Engineer: The binder covers an exposed strand, its neighboring loops and a short helix on the autotransporter-associated beta strand repeat-containing protein of Salmonella enterica.

The target sequence, possibly a single domain, is: MLELNTGGDFTNAISGSGHVVKSGDKKPTVSGTNSYTGGTTISGGTLVATNVEALGSGDVTDNAVLELNTGGDFTNAISGSGQVVKSRDKTLTLSGANSYTGGTTTSGGTLVARNVEALGTGA

The starting minibinder is: EKKYRYLEVEFSATDGGKILNVRKFRIENIPEDADEEAVTKKAMRAAAAHFSPRKKKGYRARYRFFKQ

Modelled complex:
């Protein structure tokens, strides 16, 4: 398990079968292409991903704010009570089977849902 | 053989008829026989809270289905 509870850029590659937890009220950025399979839990603050592969291949439990500051195709399934923010002036596609209830905010570019199931349940 | 459409939704904040800002939202892979009203309602709910920083001025939502 890796816990992200500080701000700043996390540019090192994260791999393996572990689980990543974002906690606390800070707004760290995860960049680069990561390959961990254990999934991500966001329990407080904001986690910023600047790459569609920044959260590996596991599911995302978003109970706070997931900010996707990137274009491309984000395929992880997103659940939880939190919100998703799209902030990059590029086209971002959500193609996971999503169930998050906090809604989606778009501040730049075009947001694409690959199908109706990618819209989540709260929005 | 299935045929699909996509829905493009454009949200604009307005002030006296003037367009202030625009947000775009697209849903792909909608079966051609899908209920358009139901899909449109879901799309509007998905974006409703997020497109107008000046809500007291008004807004405009426009949408159109396209063949894939």
């Amino acid at each position: 398990m890796l816990e992200l509870n500080t701000g700043g850029d996390f540019t090192n590659a994260i791999s393996g079968s572990g689980h990543v937890v974002k906690s606390g009220d800070k707004k760290p950025t995860v960049s680069g292409t990561n390959s961990y399979t254990g999934g991500t839990t966001i329990s407080g603050g904001t986690l910023v991903a600047t790459n569609v592969e920044a959260l590996g291949s596991g599911d995302v439990t978003d109970n706070a704010v997931l900010e996707l500051n990137t274009g491309g195709d984000f395929t992880n399934a997103i659940s939880g009570s939190g919100q998703v923010v799209k902030s990059r002036d590029k086209t971002l596609t959500l193609s996971g089977a999503n169930s998050y209830t906090g809604g989606t905010t778009t501040s730049g570019g075009t947001l694409v849902a690959r199908n109706v199931e990618a819209l989540g349940t709260g929005a | 053989e299935k045929k699909y459409r996509y829905l493009e939704v454009e949200f604009s904040a307005t002030d006296g008829g003037k367009i202030l800002n625009v947000r775009k939202f697209r849903i792909e892979n909608i079966p051609e026989d899908a209920d358009e009203e139901a899909v449109t309602k879901k799309a509007m709910r998905a974006a409703a809270a997020h497109f107008s920083p000046r809500k007291k001025k008004g807004y405009r939502a426009r949408y159109r289905f396209f063949k894939q």

How do they meet?

Analyst: No binder here has been made or tested; structures and outcomes alike are predictions. The binder's second strand pairs with the target backbone at L111 and A113, while its helix lies against target V116, L119 and A123. The binder has 68 residues, so any higher number belongs to the target.

Engineer: Each round is compared with the running best, initially the starting design. Rate the replacement R45K: helps, hurts, or neutral?

Analyst: Neutral, by prediction. Either side chain at this helix position rests against target A123, plausibly because both are long and flexible. Binder A46 loses contact with L119, and the running best keeps R45.

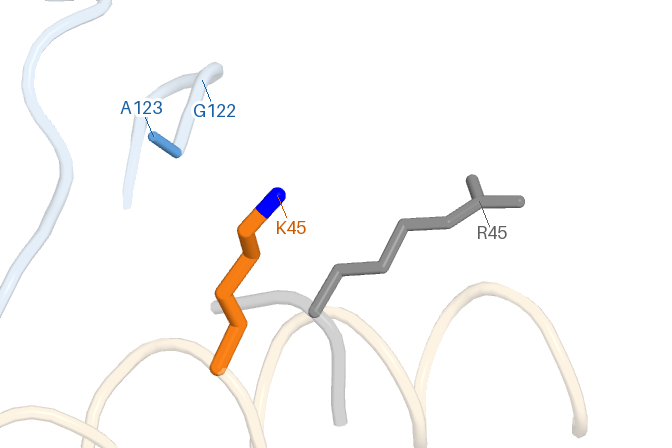
R45K near target G122 and A123, with the old side chain gray, the new one orange and target residues blue. Throughout, dashed lines are the polar contacts of just the one model drawn; the text counts only contacts that most of the models share.

Engineer: True or false: E28D with A46L would favor binding.

Analyst: False; the pair is predicted to disfavor it. Binder E28, in a loop, forms a salt bridge with target R114, and helix residue A46 touches L119. Aspartate shortens the reach and leucine adds bulk, but the variant cannot be placed reliably, so neither takes the blame alone.

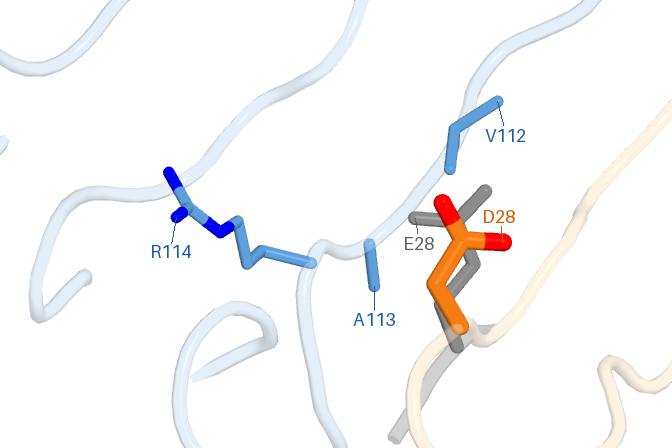
E28D near target V112, A113 and R114.

Engineer: Does N29Q with A43M improve recognition of the target?

Analyst: No, predicted recognition worsens. Binder loop residue N29 hydrogen-bonds to the backbone of target R114, while A43 in the helix only grazes L119. Both side chains grow, but the new arrangement is too uncertain to explain the loss.

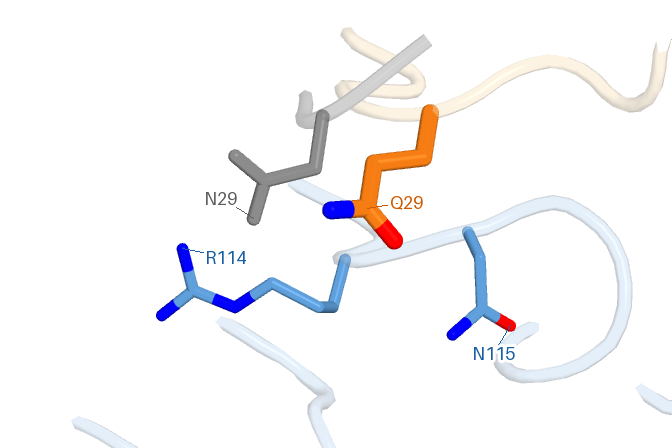
N29Q near target R114 and N115.

Engineer: How does F25R rate?

Analyst: It helps predicted binding and is carried forward. On the pairing strand, phenylalanine lies against target L111, A113 and L119. Arginine hydrogen-bonds to T106 and the backbone of T104, suggesting that it reaches polar groups beside that hydrophobic patch. Binder K24 and K42 also gain bonds to the backbone of G109 and G120, respectively, though A46 and H50 lose some packing.

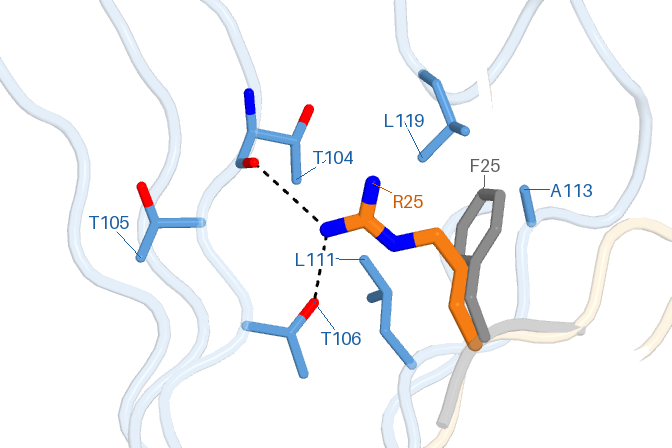
F25R among target T104, T106, L111, A113 and L119.

Engineer: True or false: R23V with K24R would favor binding.

Analyst: True, in the prediction, and both strand replacements stay. Valine gives up arginine's hydrogen bond to the backbone of target S107 but still touches G108. Position 24 keeps its backbone pairing with G109 and L111, and binder R25 gains contact with T104. Valine's preference for strands may help, though neither replacement is isolated.

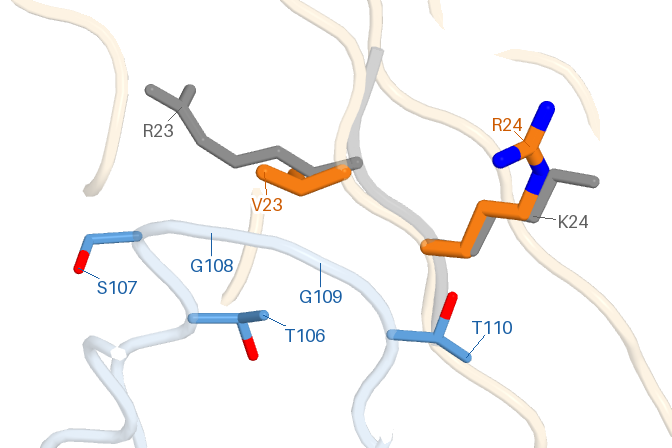
R23V and K24R beside target T106 through T110.

Engineer: Does R25K with A46I improve recognition?

Analyst: No, predicted recognition worsens sharply, and no dependable bound structure emerges. In the running best, R25 bonds to target T104 and T106, and A46 sits against T104. Lysine offers fewer hydrogen-bonding options and isoleucine needs more room; either could contribute.

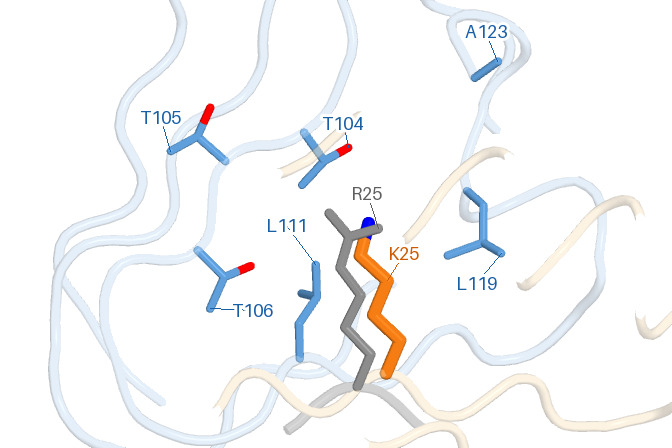
R25K near target T104, T106, L111 and L119.

Engineer: Rate A46L alone.

Analyst: It hurts predicted binding badly. Alanine fits against target T104, whereas the leucine variant has no trustworthy placement. The likely reason is that the helix approaches too closely here for a larger side chain. Crowding could also underlie the earlier paired losses involving this position.

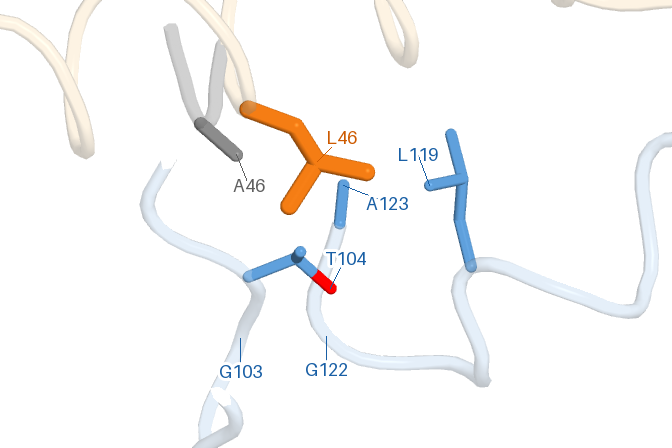
A46L laid onto the earlier design's pose, near target G103, T104, L119 and A123.

Engineer: True or false: R25I with A48G would favor binding.

Analyst: True, as modelled, and both join the running best. Isoleucine trades arginine's hydrogen bonds for nonpolar contact with target T106, while still touching L111. Loop position 48 makes no lasting contact before or after, but binder A46 gains a backbone bond with T106, and A49 meets T105. A compact strand residue and a more flexible loop may let this region settle closer; their contributions cannot be separated.

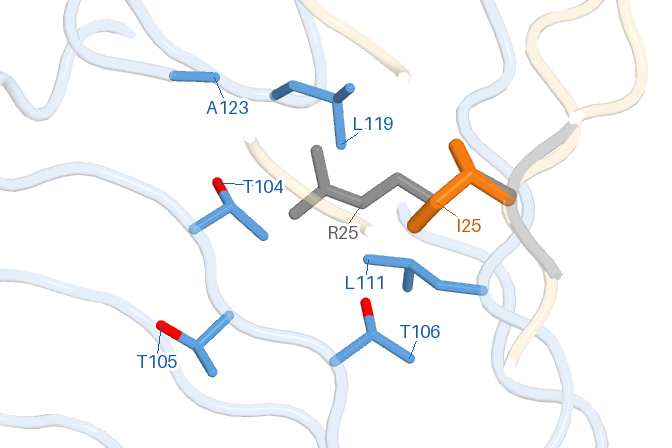
R25I near target T104, T106, L111 and L119.

Engineer: Does N21K improve recognition?

Analyst: No; predicted recognition is about the same, so N21 stays. This strand position goes from no consistent contact to a hydrogen bond with the backbone of target S107. Such a bond may merely replace one with water.

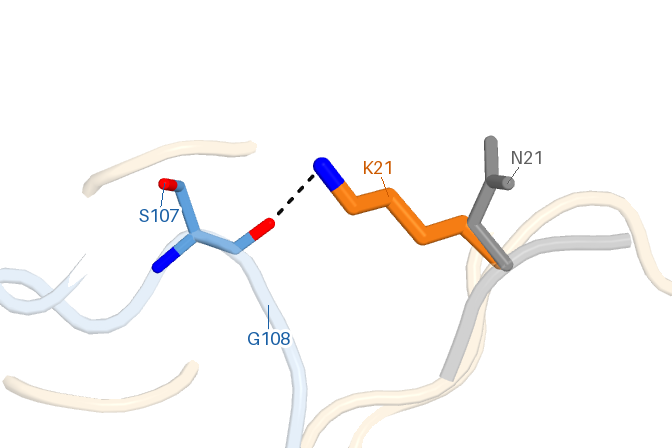
N21K near target S107 and G108.

Engineer: Rate R26I: helps, hurts, or neutral?

Analyst: Neutral in the prediction, and R26 remains. Isoleucine adds contact with target T110 to the existing one with V112. The strand's bonds to L111 and A113 use the backbone and persist, which probably explains the tolerance.

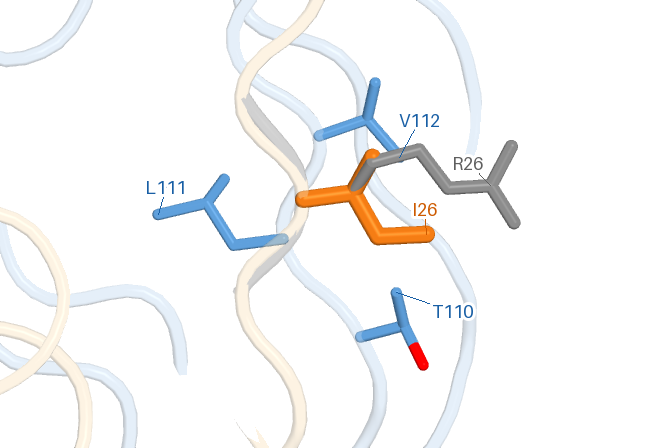
R26I beside target T110, L111 and V112.

Engineer: True or false: N29E would favor binding.

Analyst: False; it is expected to disfavor binding. The hydrogen bond to the backbone of target R114 disappears, and glutamate only brushes R114 and N115. Binder I25 also loses contact with L111. Asparagine can donate a hydrogen bond and charged glutamate cannot, which may matter more than the nearby positive charge.

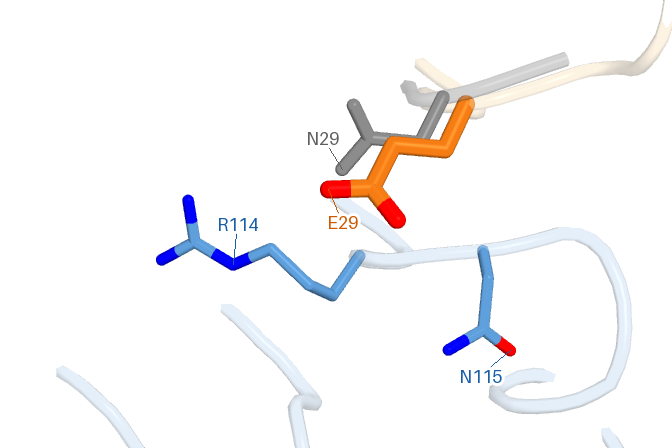
N29E near target R114 and N115.

Engineer: Does I25K with E28I improve recognition?

Analyst: No, computed recognition is far worse. Lysine touches target L111 and bonds to the T104 backbone, but no longer rests against T106, and binder A46 loses its backbone bond there. Isoleucine at 28 preserves glutamate's packing and backbone pairing but cannot form the salt bridge with R114. Losing that bridge, or placing lysine's charge beside a hydrophobic patch, could be responsible.

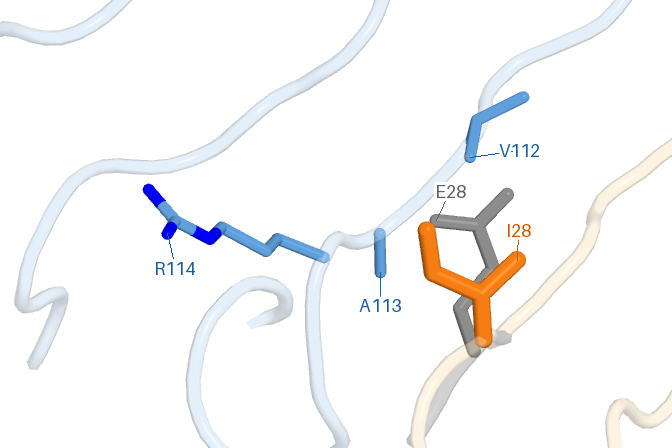
E28I near target V112, A113 and R114.

Engineer: How does A47F rate?

Analyst: It helps, by prediction, and is kept. Alanine at this helix position scarcely reaches target T106; with phenylalanine, the two backbones hydrogen-bond. Binder A46 gains a further bond to T106 and contact with L119, A49 exchanges T105 for G103, and H50 leaves S107. The ring shows no clear packing against the target, so it may act by reshaping the end of the helix.

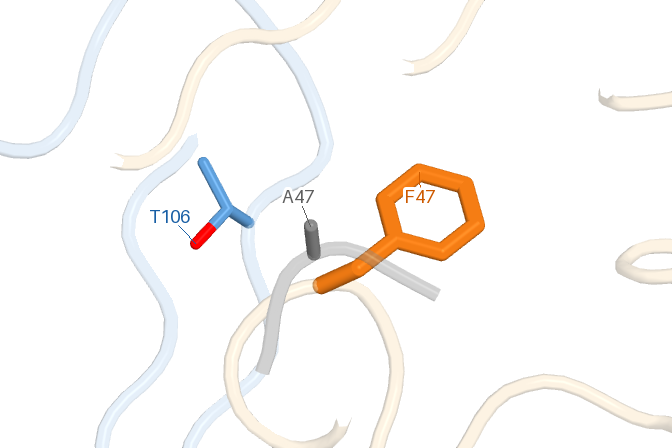
A47F beside target T106.

Engineer: True or false: A49P would favor binding.

Analyst: False; predicted binding weakens. This loop alanine lies against target G103 and T104 and shares a backbone hydrogen bond with T104. Proline only skims T105, plausibly because it lacks an amide hydrogen and restricts the backbone. Binder I25, A46 and F47 lose contacts too.

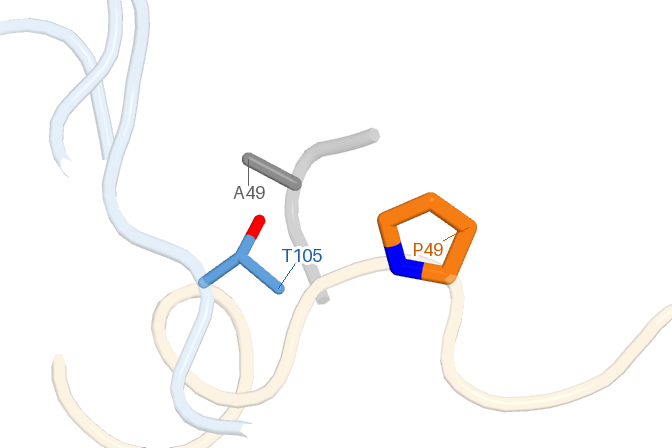
A49P near target T105, with the old binder laid onto the new pose.

Engineer: Does A46Y with A49L improve recognition?

Analyst: No, modelled recognition falls steeply. Tyrosine keeps contact with target L119 and reaches G122, but the contacts with T104 and T106 vanish. Leucine retains none of alanine's hold on G103 and T104. Although binder F47 now meets L119, E28, K42 and R45 each lose an interaction. Added bulk at either site may displace the helix.

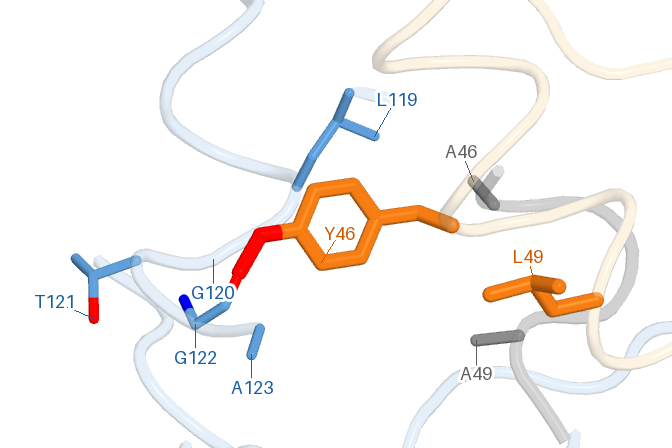
A46Y and A49L with target L119 through A123, the old binder laid onto the new pose.

Engineer: Rate K67P.

Analyst: It hurts predicted binding. Neither residue at this third-strand position steadily touches the target, yet I25 loses target L111, A46 loses L119, and F47 loses its bond to T106. Proline may disturb the sheet supporting the interface.

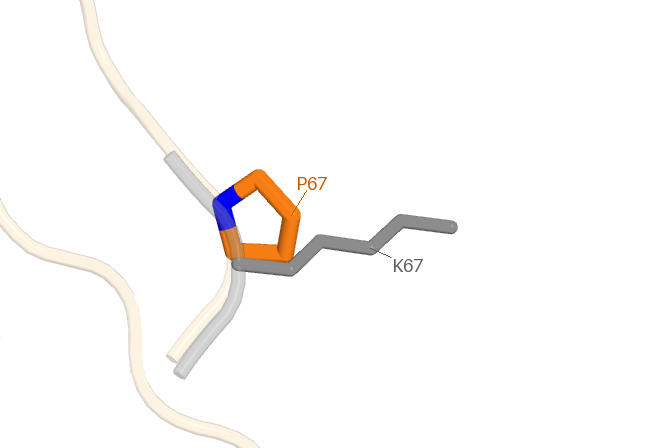
K67P, with no target residue close enough to be drawn.

Engineer: True or false: E28D with V39F would favor binding.

Analyst: False; the pair is predicted to disfavor it strongly. Aspartate keeps the backbone bond with target A113 but loses V112 contact and the R114 salt bridge. In the helix, phenylalanine touches V116 as valine does, while binder F47 and A49 lose their backbone bonds to the target. The shorter acid, the larger ring or both may be responsible.

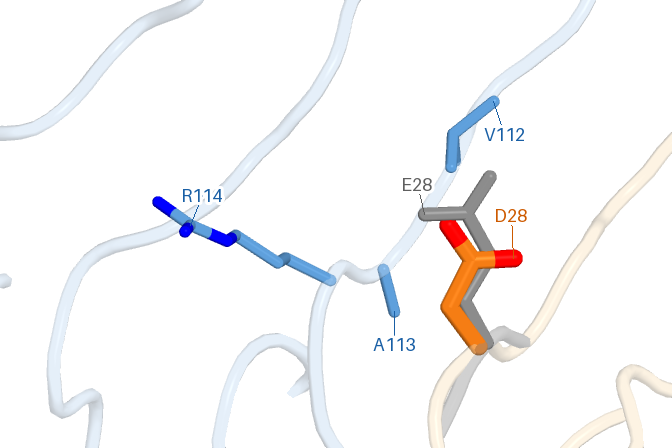
E28D beside target V112, A113 and R114.

Engineer: Does R26I improve recognition now that F47 is present?

Analyst: No; predicted recognition is again essentially unaffected, and R26 stays. Isoleucine adds target T110 and retains V112 and the backbone pairing, which seems to matter more than the side chain.

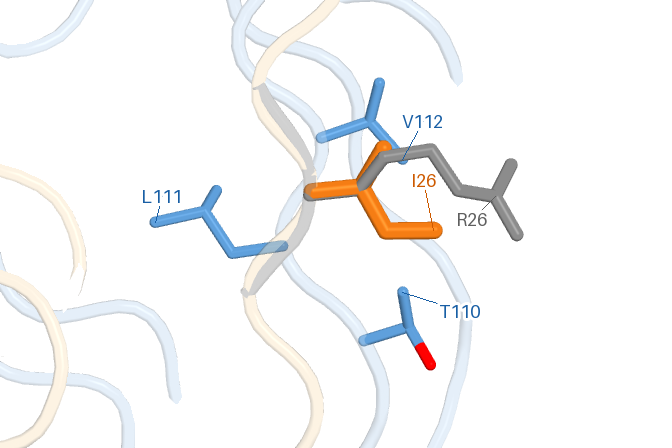
R26I near target T110, L111 and V112.

Engineer: Which design is best overall?

Analyst: The one carrying R23V, K24R, F25I, A47F and A48G. It is predicted to bind far better than the start, with a confidently modelled interface.

Its sequence is: EKKYRYLEVEFSATDGGKILNVVRIRIENIPEDADEEAVTKKAMRAFGAHFSPRKKKGYRARYRFFKQ

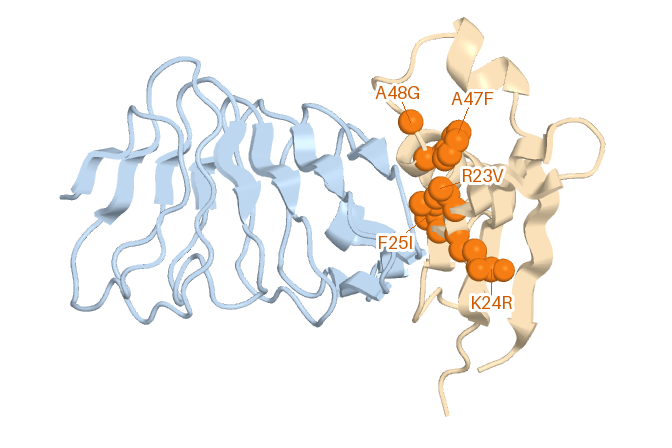
The final complex, with the target pale blue, the binder pale orange and side chains that differ from the start as orange spheres.

Engineer: What does this target want from a binder?

Analyst: The predictions favor a strand whose backbone, from binder position 24 to 28, pairs with target G109, L111 and A113. They favor valine at 23 and isoleucine at 25, though each arrives with a partner replacement. Arginine also beats phenylalanine at 25, and 26 accepts arginine or isoleucine. In the following loop, they favor asparagine at 29 and probably glutamate at 28, for the backbone and charge of target R114, respectively.

Along the helix, binder V39 and K42 cover target V116. Beyond them, the favored arrangement is a small alanine at 46, phenylalanine at 47, glycine at 48 and alanine at 49, bringing the backbone against target T104 and T106. The predictions argue against bulk at 46, glutamate at 29 and proline at 49 or 67. Lysine at 25 and replacements of E28 also look unfavorable, though that evidence comes only from paired changes.